# Designing a minibinder against photoactive yellow protein

The target is bacterial photoactive yellow protein.

Target sequence: MSSFVDASFLSRLGQITESQANEENFGIVKVDDSGKILIYNQFESNLANVPIEKAVGKNFFTDIAICTNNRLFYGKFREGVAKGQLDVSFSYVFTYKMKPTNVQIHLYHDPSSKTYWIFVKPK

Starting binder sequence: ESEKARVIRRVLRLYEKYPDDPGYVKQVIAQNHEVLKKNKDAAEYLKKRITDKKKYSLILEVLDYILQ

Predicted complex (target, then binder):
Amino acid sequence: MSSFVDASFLSRLGQITESQANEENFGIVKVDDSGKILIYNQFESNLANVPIEKAVGKNFFTDIAICTNNRLFYGKFREGVAKGQLDVSFSYVFTYKMKPTNVQIHLYHDPSSKTYWIFVKPK
Amino acid sequence: ESEKARVIRRVLRLYEKYPDDPGYVKQVIAQNHEVLKKNKDAAEYLKKRITDKKKYSLILEVLDYILQ
Repeated sequence: MSSFVDASFLSRLGQITESQANEENFGIVKVDDSGKILIYNQFESNLANVPIEKAVGKNFFTDIAICTNNRLFYGKFREGVAKGQLDVSFSYVFTYKMKPTNVQIHLYHDPSSKTYWIFVKPK
Repeated sequence: ESEKARVIRRVLRLYEKYPDDPGYVKQVIAQNHEVLKKNKDAAEYLKKRITDKKKYSLILEVLDYILQ
């Protein structure tokens, strides 16, 4: 399945501000190589019911989106960090307050800024 | 093999094969939530077979949501 995030957007990731991320109609989470949240956009905040101020600075996989802490999601992220390469898209089910929610995920490493991105689109 | 039997077999196989990754088993249950909602006996059966309640609390929470 191809990604819902277009190439022109991916090319601009090094310049994307928090304010610009908040303008998008899909979830955008910028993390460092440990999974620490640097940007958590308004769409994702609304989708996950997690205030932005409570998410930034926390670990996406172990603190915020615990349903991703497995070999299918966090494992893919760790493998990408180890290789210095990450550009994968896959279907996933988030369990926000136990409610299954079908999403499309795109994990991406931006080599110019050396940051990692998690894009989330509800199906 | 029926759809619910296929789901049961897959979940239990992963439960046995990946004891160190209960989140993987939880993801597979979540991916099949509609099948389990239509076949609540399968969800009840999985709940009985997953016996380590502390280790698999997140899985049991998803199954309880499906069963309500």

None of these binders has been made or tested, so every structure and binding effect is a computed prediction.

## Trial 1: Y18E

Will Y18E let the binder engage the target more strongly than the template (the best design so far, here the starting one)?

Prediction: No, less strongly. Y18, in a binder loop, rests against target R71. Glutamate could in principle pair with that arginine, yet the variant cannot be placed reliably on the target. The broad aromatic ring may matter more here than a complementary charge.

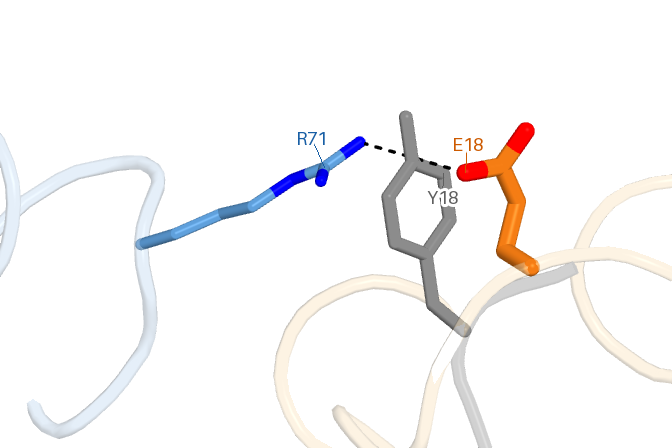
Y18E beside target R71, with the old side chain gray, the new one orange and target residues blue. These views use one predicted model apiece and draw its polar contacts as dashes; some don't hold up in repeat predictions, and the text doesn't count them.

## Trial 2: Y18N

True or false: with Y18N, the binder no longer binds as well as the template.

Prediction: True, it binds less well. Asparagine is neutral, but it too leaves the binding mode uncertain. Both replacements remove the ring, suggesting that this template benefits from a flat surface against target R71.

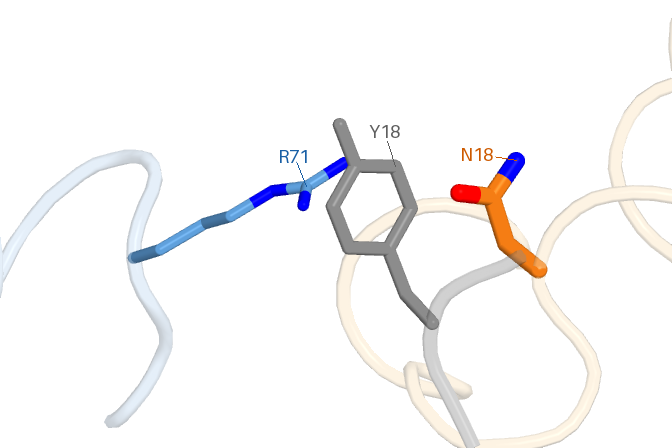
Y18N beside target R71.

## Trial 3: H33F

Is the H33F variant worse at binding than the template?

Prediction: No, it is equivalent. H33, in the binder's second helix, lies against target P100, and phenylalanine does the same. Either ring seems able to cover the proline. The template keeps histidine.

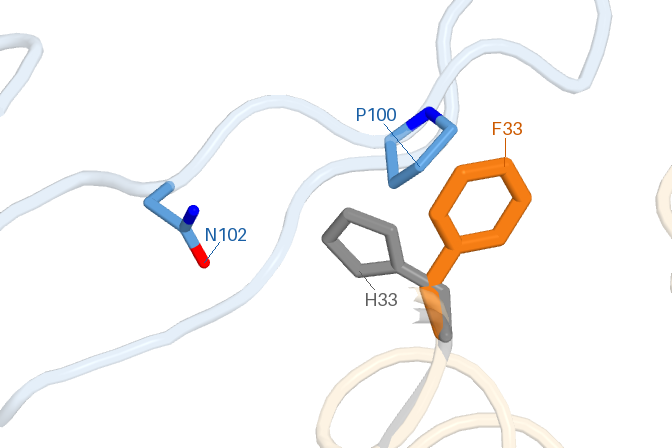
H33F near target P100 and N102.

## Trial 4: Q27L

Will Q27L strengthen the binder's hold on the target?

Prediction: No, it weakens it greatly. Q27, in the binder's second helix, nestles against target L72, Y92 and V93, and hydrogen-bonds to Y92 and the backbone of V93. With leucine, no dependable binding arrangement emerges. Its side chain cannot form hydrogen bonds, which probably outweighs any appeal of these hydrophobic neighbors.

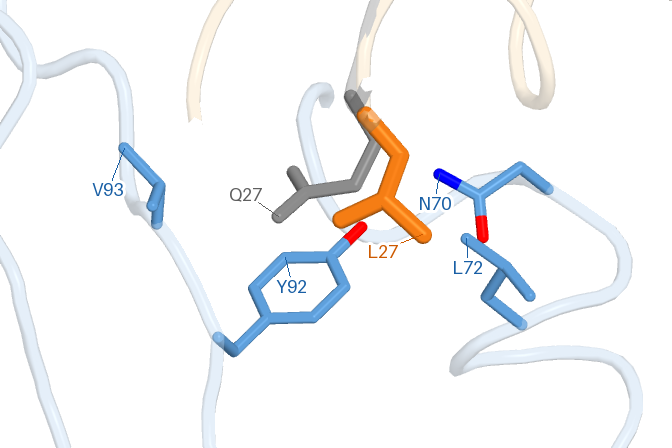
Q27L, overlaid on the template's pose, with target N70, L72, Y92 and V93.

## Trial 5: D21T

True or false: with D21T, the binder falls short of the template.

Prediction: True, it binds less well. Binder loop residue D21 contacts target N70 and R71, forming both a salt bridge with R71 and a hydrogen bond to its backbone. The threonine variant's position is uncertain. A neutral side chain cannot supply the salt bridge, a likely reason for the decline.

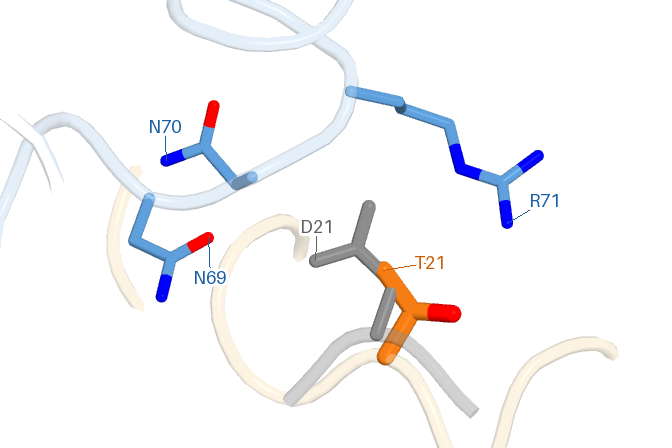
D21T, overlaid on the template's pose, with target N69, N70 and R71.

## Trial 6: Q27I

Is the Q27I variant a poorer binder than the template?

Prediction: Yes, far poorer. Like leucine, isoleucine has no amide to hydrogen-bond with target Y92 and V93, and the complex again cannot be modelled with confidence. Two differently shaped hydrocarbons failing alike points to the lost polar group.

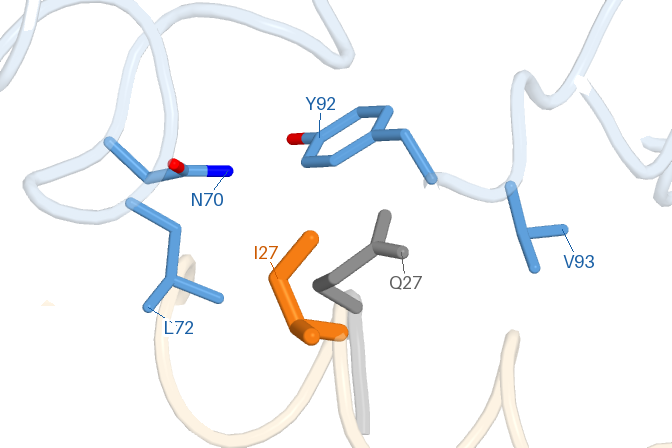
Q27I, overlaid on the template's pose, with target N70, L72, Y92 and V93.

## Trial 7: V62L

Will V62L let the binder engage the target more strongly?

Prediction: Yes, much more strongly. V62, in the binder's fourth helix, only grazes target T95. Leucine reaches farther, brushing M98 and P100 as well. Meanwhile, binder K26 stops packing against target T95, and binder Q31 leaves target V93.

Such light contacts do not readily explain so large a gain. Leucine favors helices more than valine does and may help seat this one against the target loop. V62L joins the template.

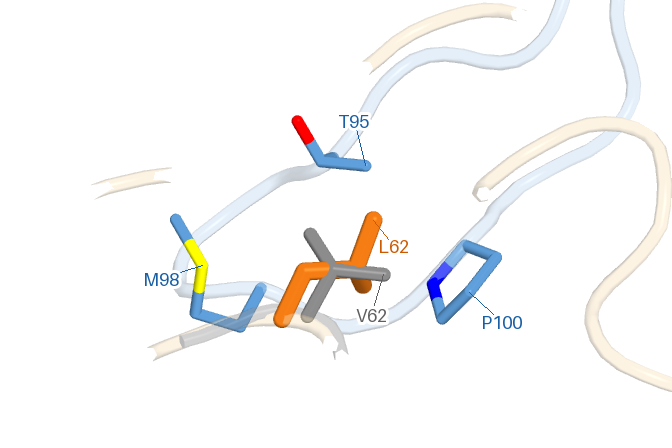
V62L near target T95, M98 and P100.

## Trial 8: L58F

True or false: with L58F, the binder no longer matches the new template.

Prediction: True, it binds far less well. L58, also in the binder's fourth helix, makes glancing contact with target I66 and M98. Phenylalanine might seem able to close the gap, but the variant has no convincing placement. Its rigid ring may be the wrong shape for the space.

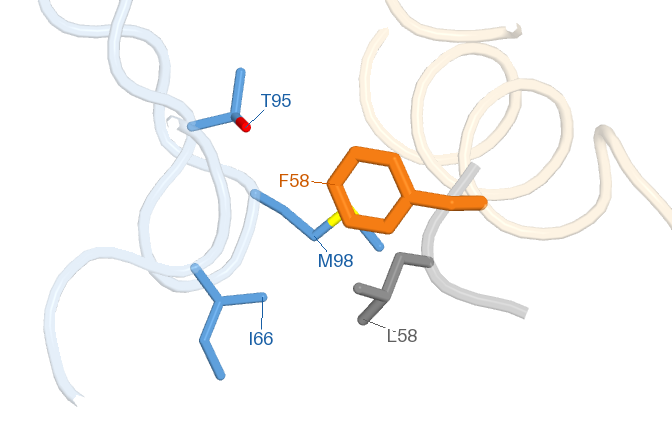
L58F near target I66, T95 and M98.

## Trial 9: Y65I

Is the Y65I variant worse at binding than the template?

Prediction: Yes, far worse. From the binder's fourth helix, Y65 spreads across target M98, K99 and P100. Isoleucine retains only M98. Being hydrophobic is apparently not enough, and spanning this loop seems to take a broad ring.

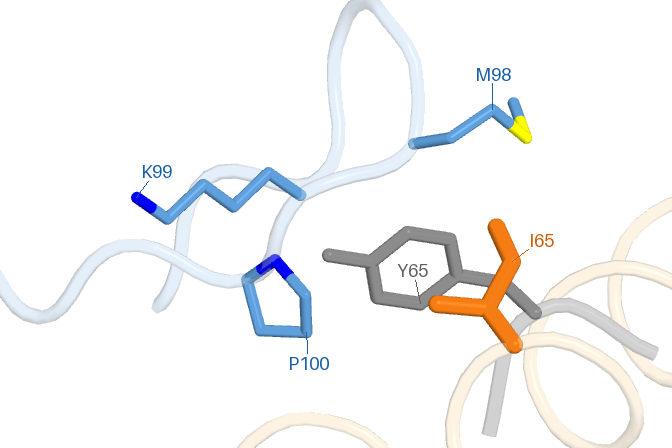
Y65I beside target M98, K99 and P100.

## Trial 10: Y65Q

Will Y65Q give the binder a firmer grip?

Prediction: No, a much weaker one. Glutamine reaches target M98, K99 and P100, but merely skims the surface that tyrosine covers closely. Together with Y65I, this suggests that neither reach nor hydrophobicity alone replaces the aromatic face.

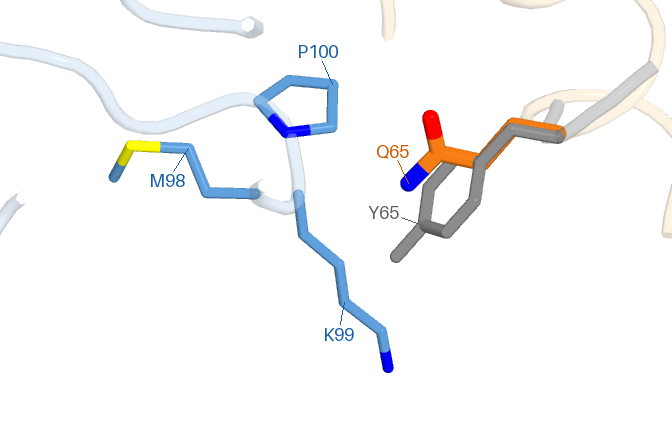
Y65Q beside target M98, K99 and P100.

## Trial 11: A30E

True or false: with A30E, the binder no longer binds as well as the template.

Prediction: True, it binds much less well. A30, in the binder's second helix, sets its methyl group against target V93. With glutamate, how the proteins meet becomes unclear. A larger, charged side chain probably fits poorly at this close, nonpolar contact, though size and charge cannot be separated here.

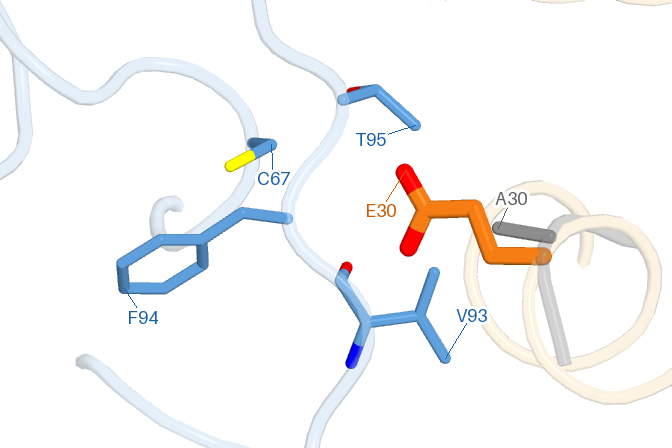
A30E, overlaid on the template's pose, with target C67, V93, F94 and T95.

## Trial 12: L62E

Is the L62E variant a weaker binder than the template?

Prediction: Yes, far weaker. Leucine's light contacts with target T95, M98 and P100 disappear, and glutamate makes no lasting ones. The binder also loses the hydrogen bond from its G23 backbone to target N70, its H33 contact with target P100 and its Y65 contact with target K99. These scattered losses fit the idea that a nonpolar residue at 62 helps position the whole binder.

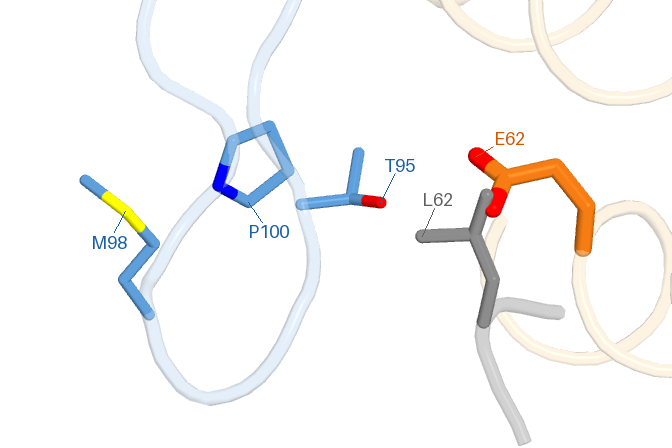
L62E near target T95, M98 and P100.

## Trial 13: K26H

Will K26H let the binder engage the target more strongly?

Prediction: Yes, more strongly. In the template, K26 of the second helix hydrogen-bonds to target T95 and leans on M98. Histidine keeps a hydrogen bond to T95 while fitting against both T95 and C67, so its compact polar ring appears to do two jobs.

The interface also shifts. Binder L58 settles against target I66 and Y96, and binder L62 against target T95. In exchange, binder Y18 and Y24 lose contact with target R71, and binder G23 loses its hydrogen bond to target N70. K26H joins V62L in the template.

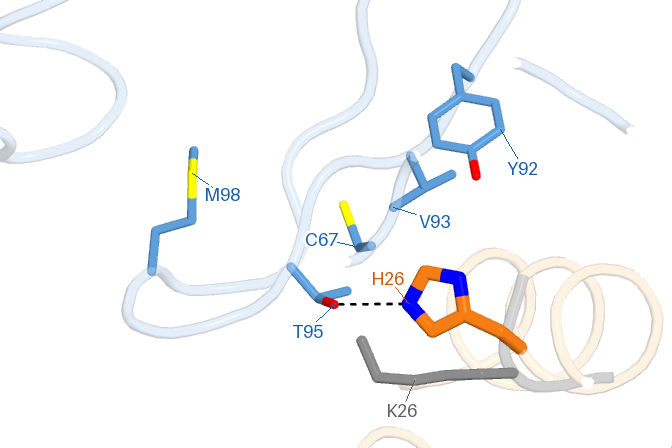
K26H with target C67, Y92, V93, T95 and M98.

## Trial 14: A5E

True or false: with A5E, the binder no longer binds as well as the template.

Prediction: False; it binds about as well. Position 5 lies in the binder's first helix, where neither alanine nor glutamate makes sustained contact with the target. The added charge is probably too remote to matter, and the template keeps alanine.

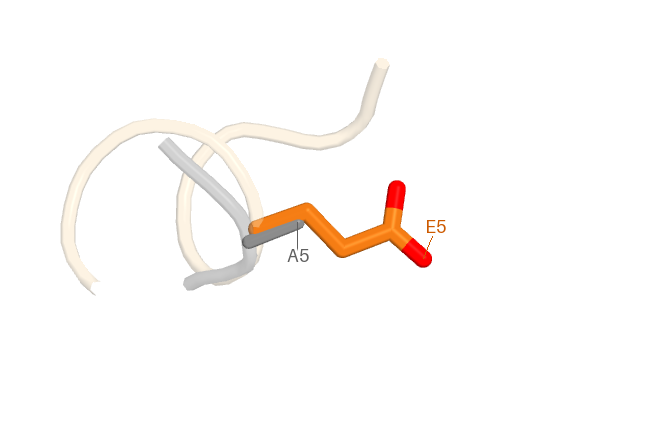
A5E, with no target residue close enough to draw.

## Trial 15: L58F

Is the L58F variant worse at binding than the template, now that the template carries H26?

Prediction: Yes, it is worse. Binder L58 now sits snugly against target I66, C67 and Y96. Phenylalanine keeps the first two but loses Y96, while binder D21 draws away from target N70 and binder Y65 from target P100. In both templates, leucine's smaller, more adaptable shape seems the better fit.

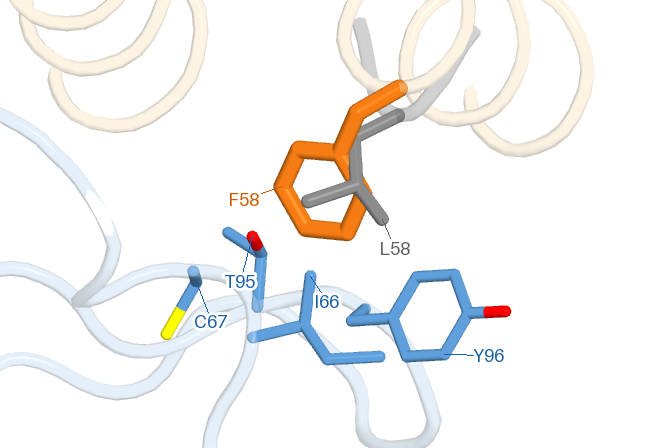
L58F with target I66, C67, T95 and Y96.

## Trial 16: E61K

Will E61K tighten binding to the target?

Prediction: No, binding stays about the same. E61, in the binder's fourth helix, has only a marginal contact with target Y96, and lysine has no persistent contact. Tolerance of a charge reversal suggests that this position contributes little. The template keeps glutamate.

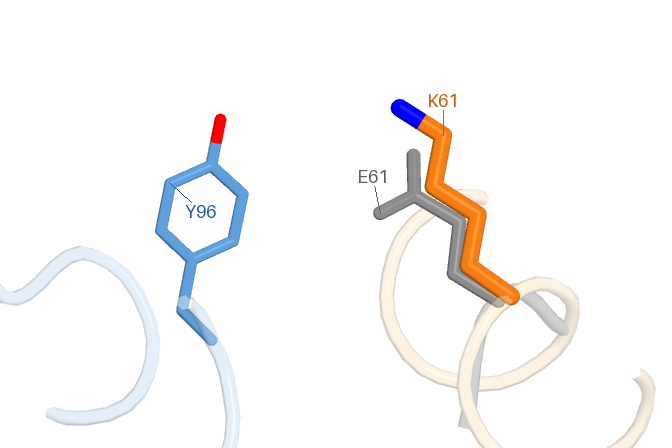
E61K near target Y96.

## Trial 17: K38E

True or false: with K38E, the binder loses ground against the template.

Prediction: False; it binds about as well. Although position 38 belongs to the binder's second helix, neither lysine nor glutamate engages the target steadily there, which likely explains the indifference to charge. The template keeps lysine.

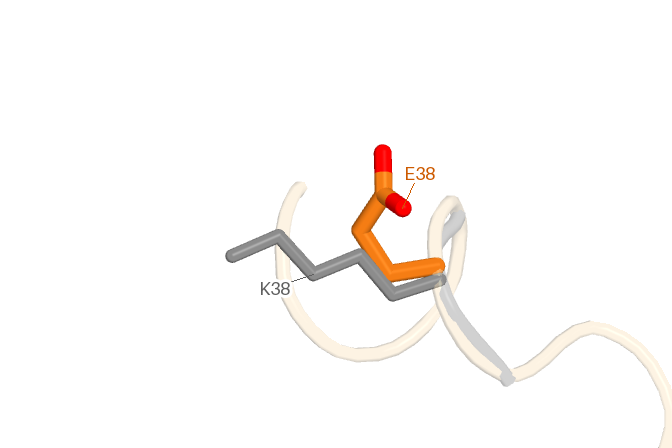
K38E, with no target residue close enough to draw.

## Trial 18: Q27P

Is the Q27P variant worse at binding than the template?

Prediction: Yes, far worse. Binder Q27 now contacts target L72 and Y92 and still hydrogen-bonds to the V93 backbone. With proline, no trustworthy complex is found. It lacks glutamine's amide, as leucine and isoleucine do, and may also distort the helix.

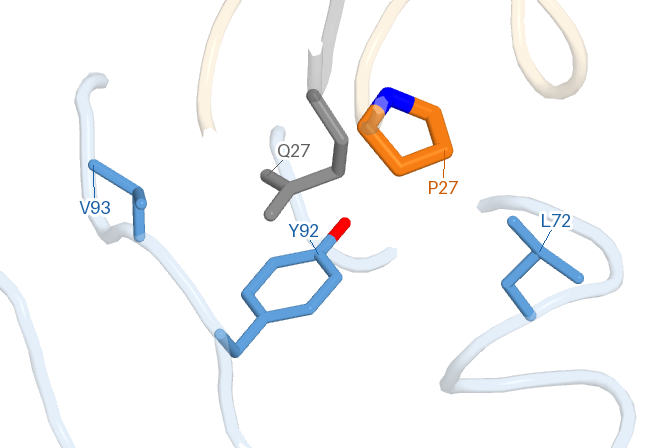
Q27P near target L72, Y92 and V93.

## Trial 19: Q27R

Will Q27R let the binder engage the target more strongly?

Prediction: No, much less strongly. Arginine still touches target L72 but loses Y92 and the hydrogen bond to the V93 backbone. Binder D21 also gives up target N70 and its hydrogen bond to the R71 backbone, and binder H26 parts from target C67. Polarity alone seems insufficient: all four replacements suggest a need for glutamine's amide at just that reach.

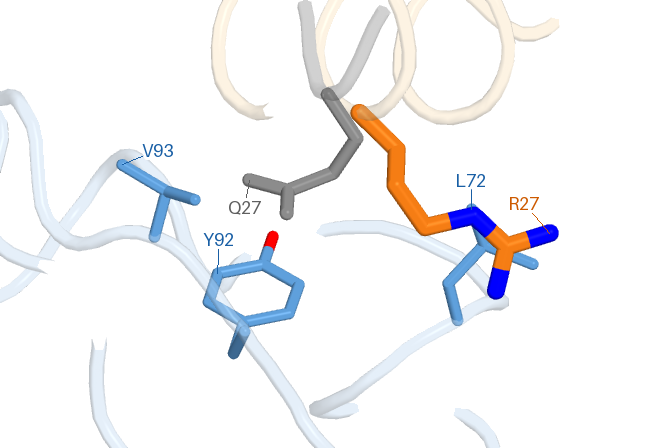
Q27R near target L72, Y92 and V93.

## The resulting design

The best design is V62L+K26H. It is predicted to bind far better than the starting binder, and its interface is modelled with confidence.

Final binder sequence: ESEKARVIRRVLRLYEKYPDDPGYVHQVIAQNHEVLKKNKDAAEYLKKRITDKKKYSLILELLDYILQ

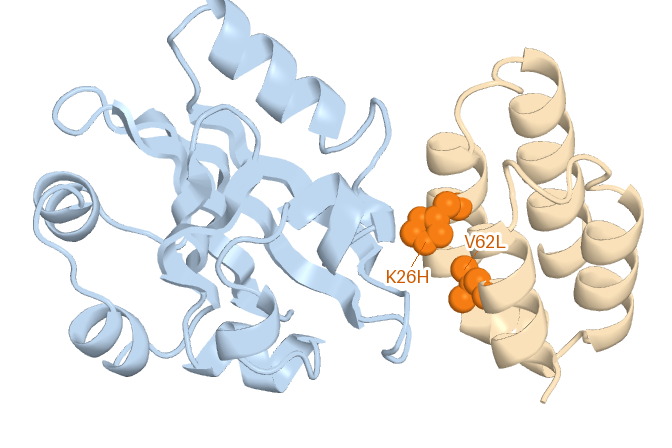
The final complex, with the target pale blue, the binder pale orange and the side chains that differ from the start as orange spheres.

## What this target wants from a binder

The predictions favor precise polar contacts from the binder's loop and second helix. Aspartate at 21 pairs with target R71, histidine at 26 fits against target C67 and hydrogen-bonds to T95, and glutamine at 27 hydrogen-bonds to the target's V93 backbone. Around them, binder Y24 covers target L72, a small alanine at 30 meets target V93, and histidine or phenylalanine at 33 covers target P100.

On the fourth helix, the predictions favor leucine at 58 against target I66, C67 and Y96, leucine at 62 against target T95, and tyrosine at 65 across target K99 and P100.

They argue against replacing Q27, removing the charge at 21, putting glutamate at 30 or 62, enlarging L58 to phenylalanine, or giving up the ring at 65. Tyrosine at 18 is preferred in the starting binder, although its target contact is absent from the final design. The charge changes tried at binder positions 5, 38 and 61 make little predicted difference.